# Side-chain changes in a minibinder against an acyl carrier protein

The target is a polyketide biosynthesis acyl carrier protein from Actinomycetes.

Target sequence: MNQVEQAVRAAIVEILPDLPAAEITRDKSLRDLGADSVDRVEIISLLLHRLERAEPISNFAHIPDIGALIEHLSRGNS

Starting binder: QNFAEIFAKFIARQMKRLIKENDPEALKSFLKNLRRNFGFGDDDFEKLEKVLEEAYEKLKKEDDEEKIQEVLEEFAGALKDFGDIPKGFQ

Predicted complex (target, then binder):
Amino acid sequence: MNQVEQAVRAAIVEILPDLPAAEITRDKSLRDLGADSVDRVEIISLLLHRLERAEPISNFAHIPDIGALIEHLSRGNS
Amino acid sequence: QNFAEIFAKFIARQMKRLIKENDPEALKSFLKNLRRNFGFGDDDFEKLEKVLEEAYEKLKKEDDEEKIQEVLEEFAGALKDFGDIPKGFQ
């Protein structure tokens, strides 16, 4: 598991601590996992901080699932 | 519901954690990331930063988490009156 995928999984579990790690699959959205709008902002903000990304959080508004999120964060800075 | 309300709740939740952690470096880190990632202009961010720093100092010794939450939501909500808070988040 690469560094970005590990970071994404860790951020989700930190914000949604009751979520079993096995439920986090690439085909699911954060909403599918039970993240409300504030939770989703928190998760994305935490990722941008930990990965030291300078991009605006609005870039993430159209990302449909966790696989796409990992891929976006894996491509480097835009 | 709207971005201003979501943002106010997000700020309140983060500030409540920062107050409980009692770590001033974490506050600085949070403010830096807020500037970086939320698309504020420099003038709007300076206003937000001052509001959040004042809230932090006023609430450091408050133990009632519900009261802390309410005060922080009021502070964060005041910034929507400037009309420059980014949209595009649910």
């Amino acid at each position: 598991m690469n560094q970005v995928e590990q970071a994404v999984r860790a951020a989700i579990v930190e914000i949604l601590p009751d979520l079993p790690a096995a439920e986090i699959t690439r085909d699911k959205s954060l909403r599918d996992l039970g993240a409300d709008s504030v939770d989703r902002v928190e998760i994305i903000s935490l990722l941008l901080h930990r990965l030291e990304r300078a991009e605006p959080i609005s870039n993430f508004a159209h990302i449909p699932d966790i696989g796409a999120l990992i891929e976006h964060l894996s491509r480097g800075n835009s | 519901q709207n971005f201003a309300e979501i943002f106010a709740k997000f700020i309140a939740r983060q500030m409540k954690r920062l107050i409980k952690e009692n770590d001033p470096e974490a506050l600085k880190s949070f403010l830096k990331n807020l500037r970086r990632n939320f698309g504020f202009g420099d003038d709007d961010f300076e206003k937000l930063e001052k509001v959040l720093e004042e809230a932090y100092e006023k609430l450091k010794k408050e133990d009632d988490e519900e009261k802390i939450q309410e005060v922080l939501e009021e502070f964060a909500g005041a910034l929507k009156d400037f009309g420059d808070i980014p949209k595009g988040f649910q």

All structures and binding effects here are computed and have not been tested experimentally.

## Phe10Tyr, Arg36Met, Phe38Met

Relative to the starting binder, our first reference, should these changes raise or lower binding?

Result: Lower it sharply, most likely. No reliable pose emerges. In the reference, Phe10 (helix 1) packs against target Val41, Glu42 and Ser45, Arg36 (helix 2) hydrogen-bonds to target Glu52's backbone, and loop residue Phe38 contacts target Val41 and Ile57. Any of these may matter.

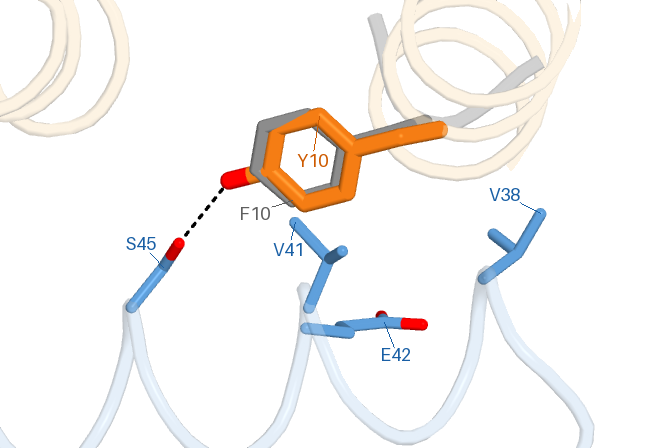
Phe10Tyr beside target Val41, Glu42 and Ser45, with old side chains gray, new ones orange and target residues blue. Only one of the repeated predictions is pictured each time, with dashes for its possible hydrogen bonds; some don't hold up in repeat predictions, and the text doesn't count them.

## Arg36Gly, Phe89Asn

How would you characterise this variant's binding?

Result: Impaired, by prediction. Gly36 loses the hydrogen bond to target Glu52, and polar Asn89, in the binder's tail, leaves target Val41 and Ile57. Binder Asn37 also loses its bonds to the target's Arg53 and Glu55 backbone, perhaps because a flexible glycine neighbour loosens it.

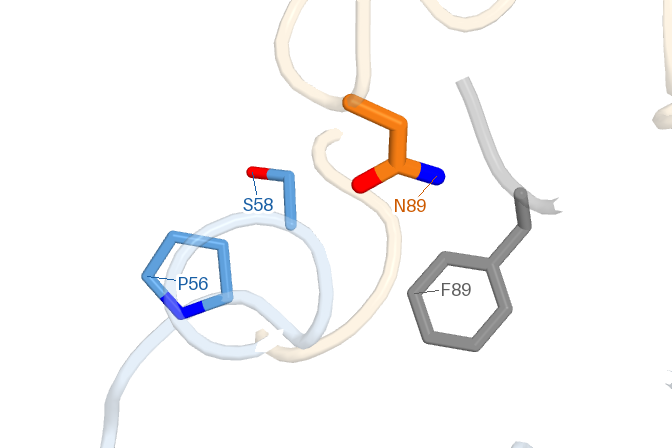
Phe89Asn near target Pro56 and Ser58, with the old binder overlaid on the new pose.

## Arg17Lys, Gln90Pro

What are these changes likely to do to binding?

Result: Likely enhance it, and both carry forward. Lys17, in helix 1, keeps the salt bridge to target Glu42. Whereas Gln90 only grazes target Arg40, Pro90 packs against it and forms a backbone hydrogen bond, and binder Phe89 joins the packing. Proline's rigidity may steady the tail.

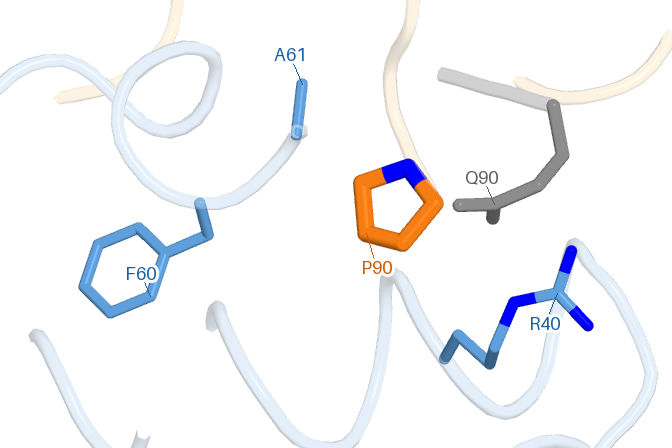
Gln90Pro near target Arg40, Phe60 and Ala61, with the old binder overlaid on the new pose.

## Arg13Met, Phe38Asp, Phe89Leu

Would this trio be expected to raise or lower binding?

Result: Lower it greatly, with no dependable pose modelled. Neutral methionine cannot reproduce the salt bridges from Arg13, in helix 1, to target Asp39 and Glu42. Asp38 brings charge to the nonpolar patch at target Val41 and Ile57, while Leu89 offers less surface to cover it.

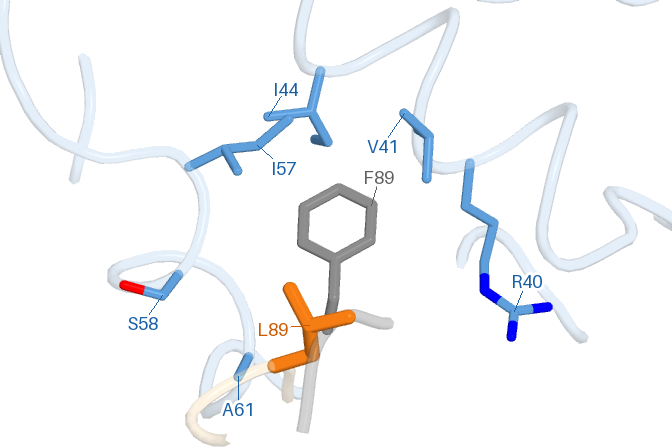
Phe89Leu overlaid on the earlier pose, near target Arg40, Val41, Ile44 and Ile57.

## Arg36Glu, Asn37Tyr

How would you describe the binding outcome?

Result: Severely impaired in the model. Glu36 gives up packing against target Ala54. At the end of helix 2, Asn37's small amide bonds to the backbone of target Arg53 and Glu55; Tyr37 bonds to target Leu48 and His49 instead, apparently a poor exchange.

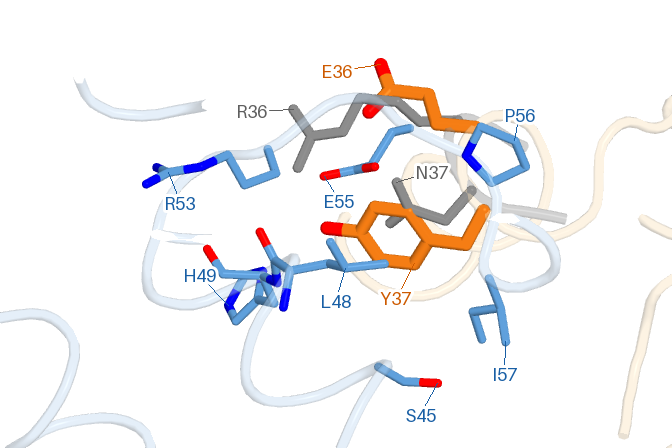
Asn37Tyr and Arg36Glu near target Leu48, His49, Arg53 and Glu55.

## Phe7Tyr, Asn33Gln

What is this pair likely to do to binding?

Result: Likely enhance it, making this the reference. In helix 1, Tyr7 brushes target Val41 and Ile57, where Phe7 has no steady contact. In helix 2, the longer Gln33 shifts its hydrogen bond from target His49 to Ser45's backbone. Binder Phe38 also gains contact with that serine. Either change could be responsible.

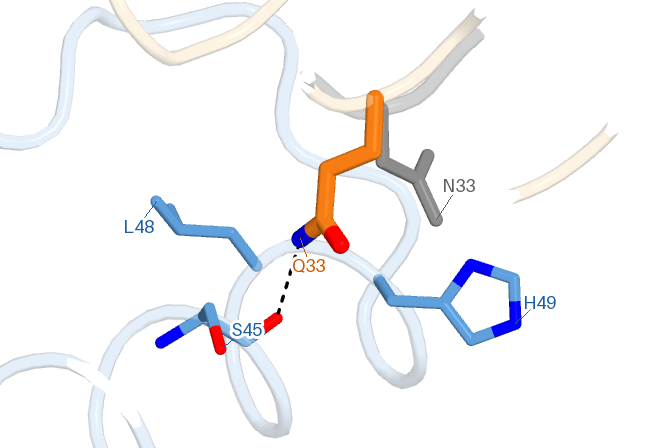
Asn33Gln beside target Ser45, Leu48 and His49.

## Phe10Trp, Arg13Glu, Phe38Glu

Relative to the reference, should binding rise or fall?

Result: Fall steeply, most likely. The model finds no convincing pose. Glu13 could repel target Asp39 and Glu42, Glu38 replaces nonpolar packing with charge, and bulky Trp10 may crowd target Val41.

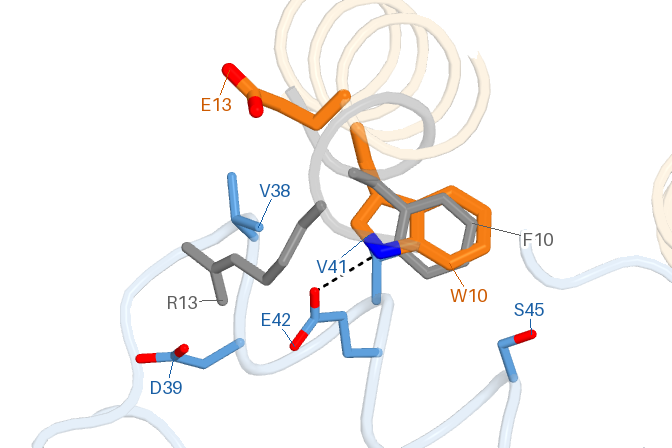
Phe10Trp and Arg13Glu near target Val38, Asp39, Val41 and Glu42.

## Gln33Lys, Arg36Lys, Gly88Gln, Phe89His

How would you characterise the effect on binding?

Result: A large predicted impairment. Lys33 still hydrogen-bonds to target Ser45, but binder Phe38 loses contact there. Lys36 stays against target Ala54 without arginine's bonds to the Glu52 and Arg53 backbone. In the tail, neither Gln88 nor His89 holds the target, so the losses are widespread.

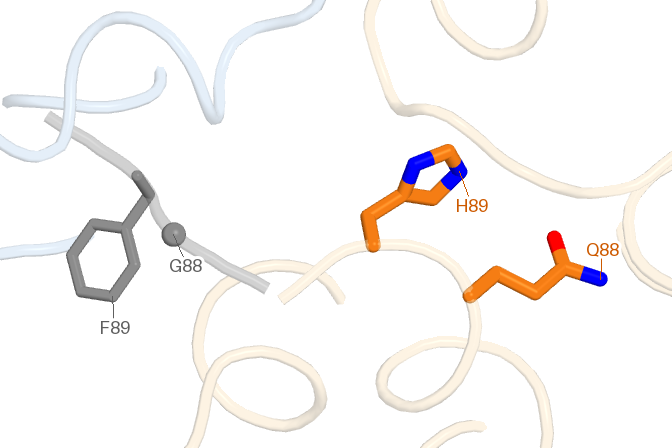
Phe89His and Gly88Gln, with the old binder overlaid on the new pose and no target residue close enough to draw.

## Arg13Lys, Asn37Arg

What is likely to happen to binding?

Result: It likely drops greatly, and the pose becomes uncertain. Lys13 keeps the charge but lacks arginine's broad guanidinium group for bridging target Asp39 and Glu42. Arg37 may be too long for asparagine's niche against the target backbone.

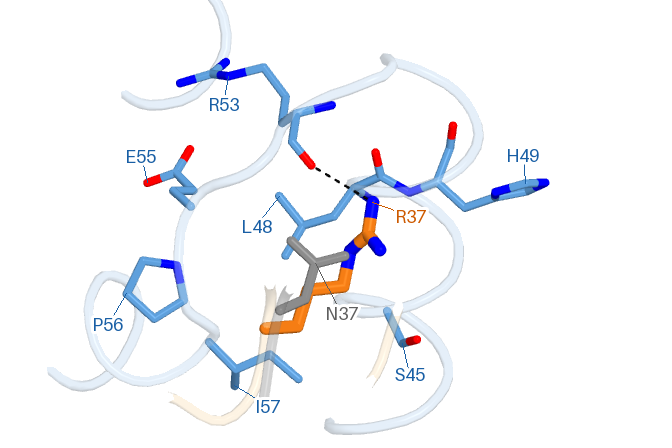
Asn37Arg near target Leu48, Arg53, Glu55 and Ile57.

## Arg13Glu, Pro90Phe

Would these changes be expected to raise or lower binding?

Result: Lower it substantially, with no trustworthy pose predicted. Glu13 again reverses a charge facing the target's acidic pair. Phe90 replaces the compact ring resting against target Arg40, Ile44 and Phe60, possibly unsettling the tail.

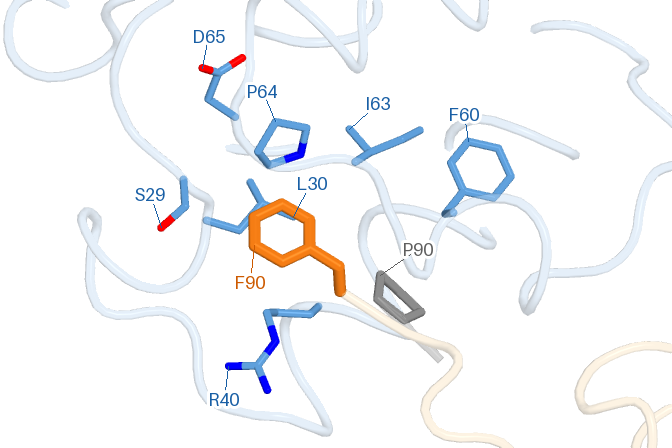
Pro90Phe near target Arg40 and Phe60.

## Gln1Ser, Lys9Ala, Gly41Lys, Val51Leu

How would you describe this variant's binding?

Result: Improved, by prediction, and all four changes are kept. Ala9, in helix 1, only skims target Val38, which Lys9 packs against. Binder loop positions 1 and 41 and helix 3 position 51 make no steady target contact before or after. The contacts do not explain the gain.

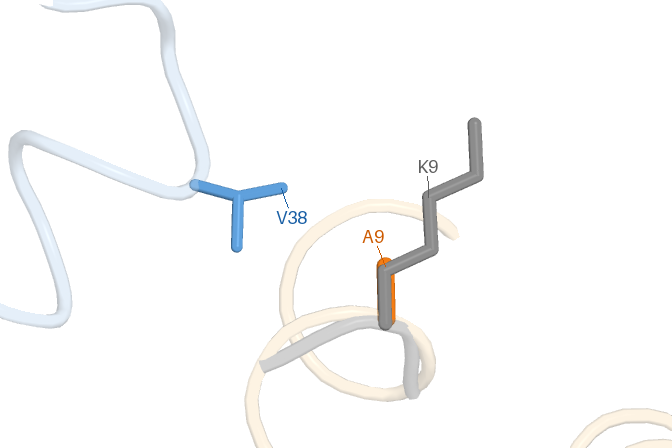
Lys9Ala beside target Val38.

## Glu62Ile, Phe89Asn

What is this pair likely to do to binding?

Result: Likely very little, so the reference stays. Binder loop position 62 remains off the interface. Asn89 surrenders phenylalanine's packing against target Arg40, Val41, Ile44, Ile57 and Phe60, but binder Tyr7, Pro86 and Pro90 now press against Ile57. This may compensate, unlike in the earlier Asn89 variant, which lacks Tyr7 and Pro90.

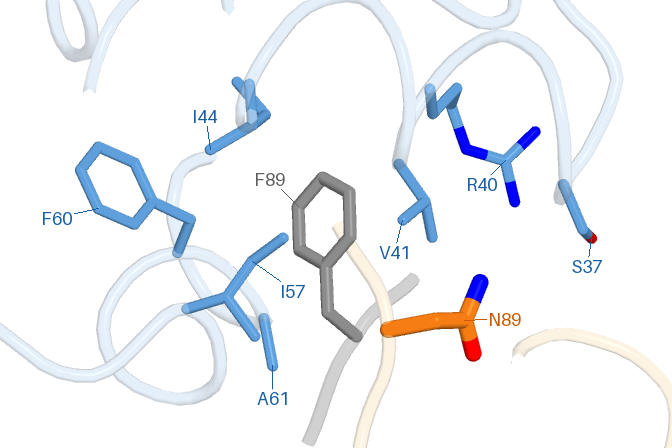
Phe89Asn near target Arg40, Val41, Ile44, Ile57 and Phe60.

## Phe75Leu, Ala78Ile, Asp84Gly

Should these changes raise or lower binding?

Result: Raise it, most likely, giving a new reference. Binder positions 75 and 78 (helix 4) and 84 (a loop) have no steady target contact in either form. Binder Tyr7 gains packing against target Ile57, so the benefit may be indirect, through repacking within the binder.

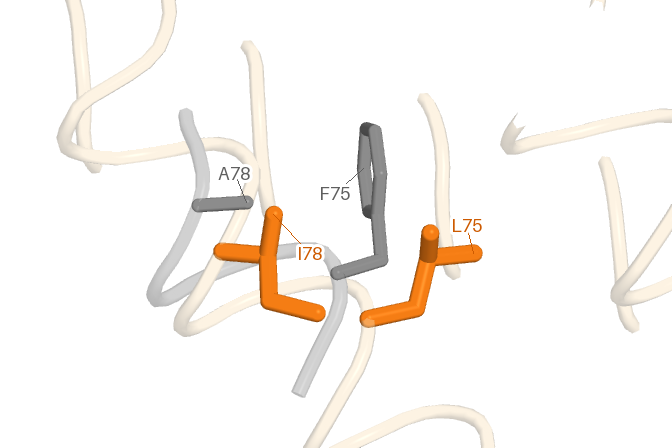
Phe75Leu and Ala78Ile, with no target residue close enough to draw.

## Tyr7Leu, Phe38Tyr

How would you characterise the binding outcome?

Result: Impaired in the model. Leu7 loses tyrosine's contacts with target Val41 and Ile57. Tyr38 hydrogen-bonds to target Ser45 but also leaves Val41, and the tail's contacts shift. The new bond seems not to repay the lost nonpolar packing.

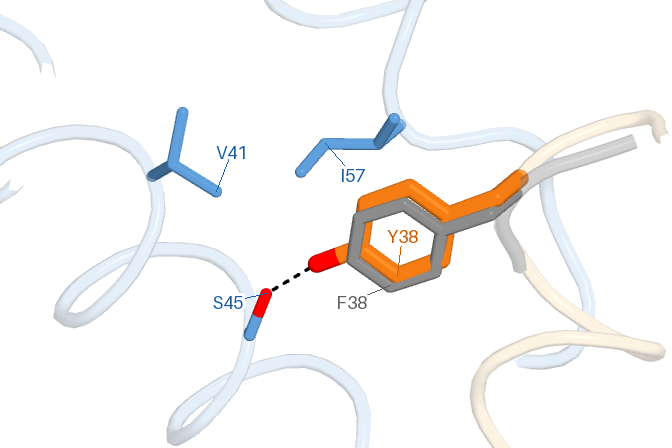
Phe38Tyr beside target Val41, Ser45 and Ile57.

## Arg13Lys, Gln14Glu

What are these changes likely to do to binding?

Result: Likely diminish it greatly, leaving no reliable pose. Gln14, in helix 1, hydrogen-bonds to target Glu42; glutamate would confront that residue with a like charge. Lys13 may also weaken the neighbouring salt bridges.

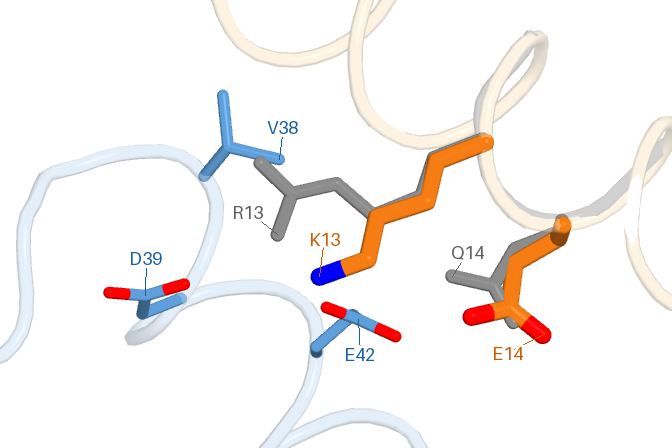
Arg13Lys and Gln14Glu overlaid on the earlier pose, near target Val38, Asp39 and Glu42.

## Phe10Val, Gln14Asn, Asn37Leu, Gly88Glu

Relative to the reference, should binding rise or fall?

Result: Fall sharply, most likely, with no settled pose. Val10 offers less surface to target Val41, Asn14 may fall short of target Glu42, and Leu37's side chain cannot hydrogen-bond. Glu88 adds charge where glycine grazes target Ser58. Their separate effects are unknown.

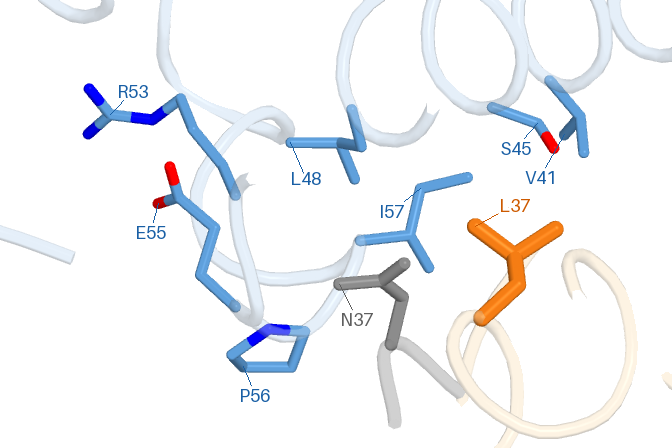
Asn37Leu near target Leu48, Arg53, Glu55 and Ile57.

## What the target wants

The best design is the variant that adds Phe75Leu, Ala78Ile and Asp84Gly to the earlier retained changes. Its interface is modelled with confidence, and its predicted binding is far better than the starting binder's.

Final binder: SNFAEIYAAFIARQMKKLIKENDPEALKSFLKQLRRNFGFKDDDFEKLEKLLEEAYEKLKKEDDEEKIQEVLEELAGILKDFGGIPKGFP

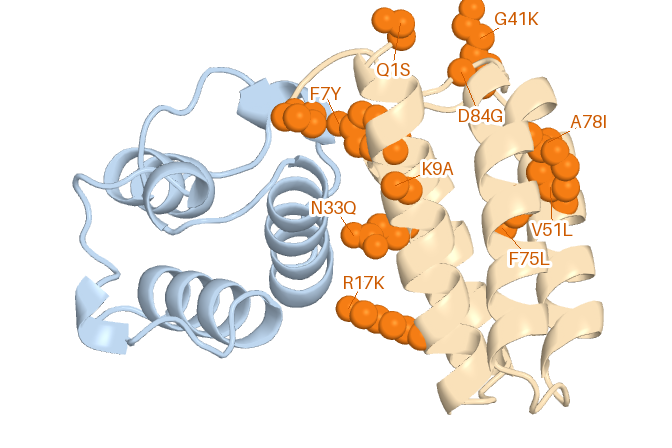
The final complex, with target pale blue, binder pale orange and side chains differing from the start as orange spheres.

No change is tested alone, so these preferences are inferences. The predictions favor aromatic cover for target Val41 and Ile57, supplied by binder Tyr7, Phe10, Phe38 and Phe89, although Phe89 appears replaceable when neighbours compensate. Binder Ile6 adds nonpolar packing against target Val38.

For the target's acidic Asp39 and Glu42, they favor positive charges and hydrogen-bond donors: binder Arg13, Gln14 and Lys17. Along the target's backbone, they favor amides, with binder Gln33 at Ser45 and Asn37 at Arg53 and Glu55. Compact Pro90 suits the spot beside target Arg40.

The predictions argue against acidic side chains at binder positions 13, 14 and 38, and against replacing binder Phe10, Arg13, Arg36, Asn37 or Phe38, since every variant that does so is computed to fare worse.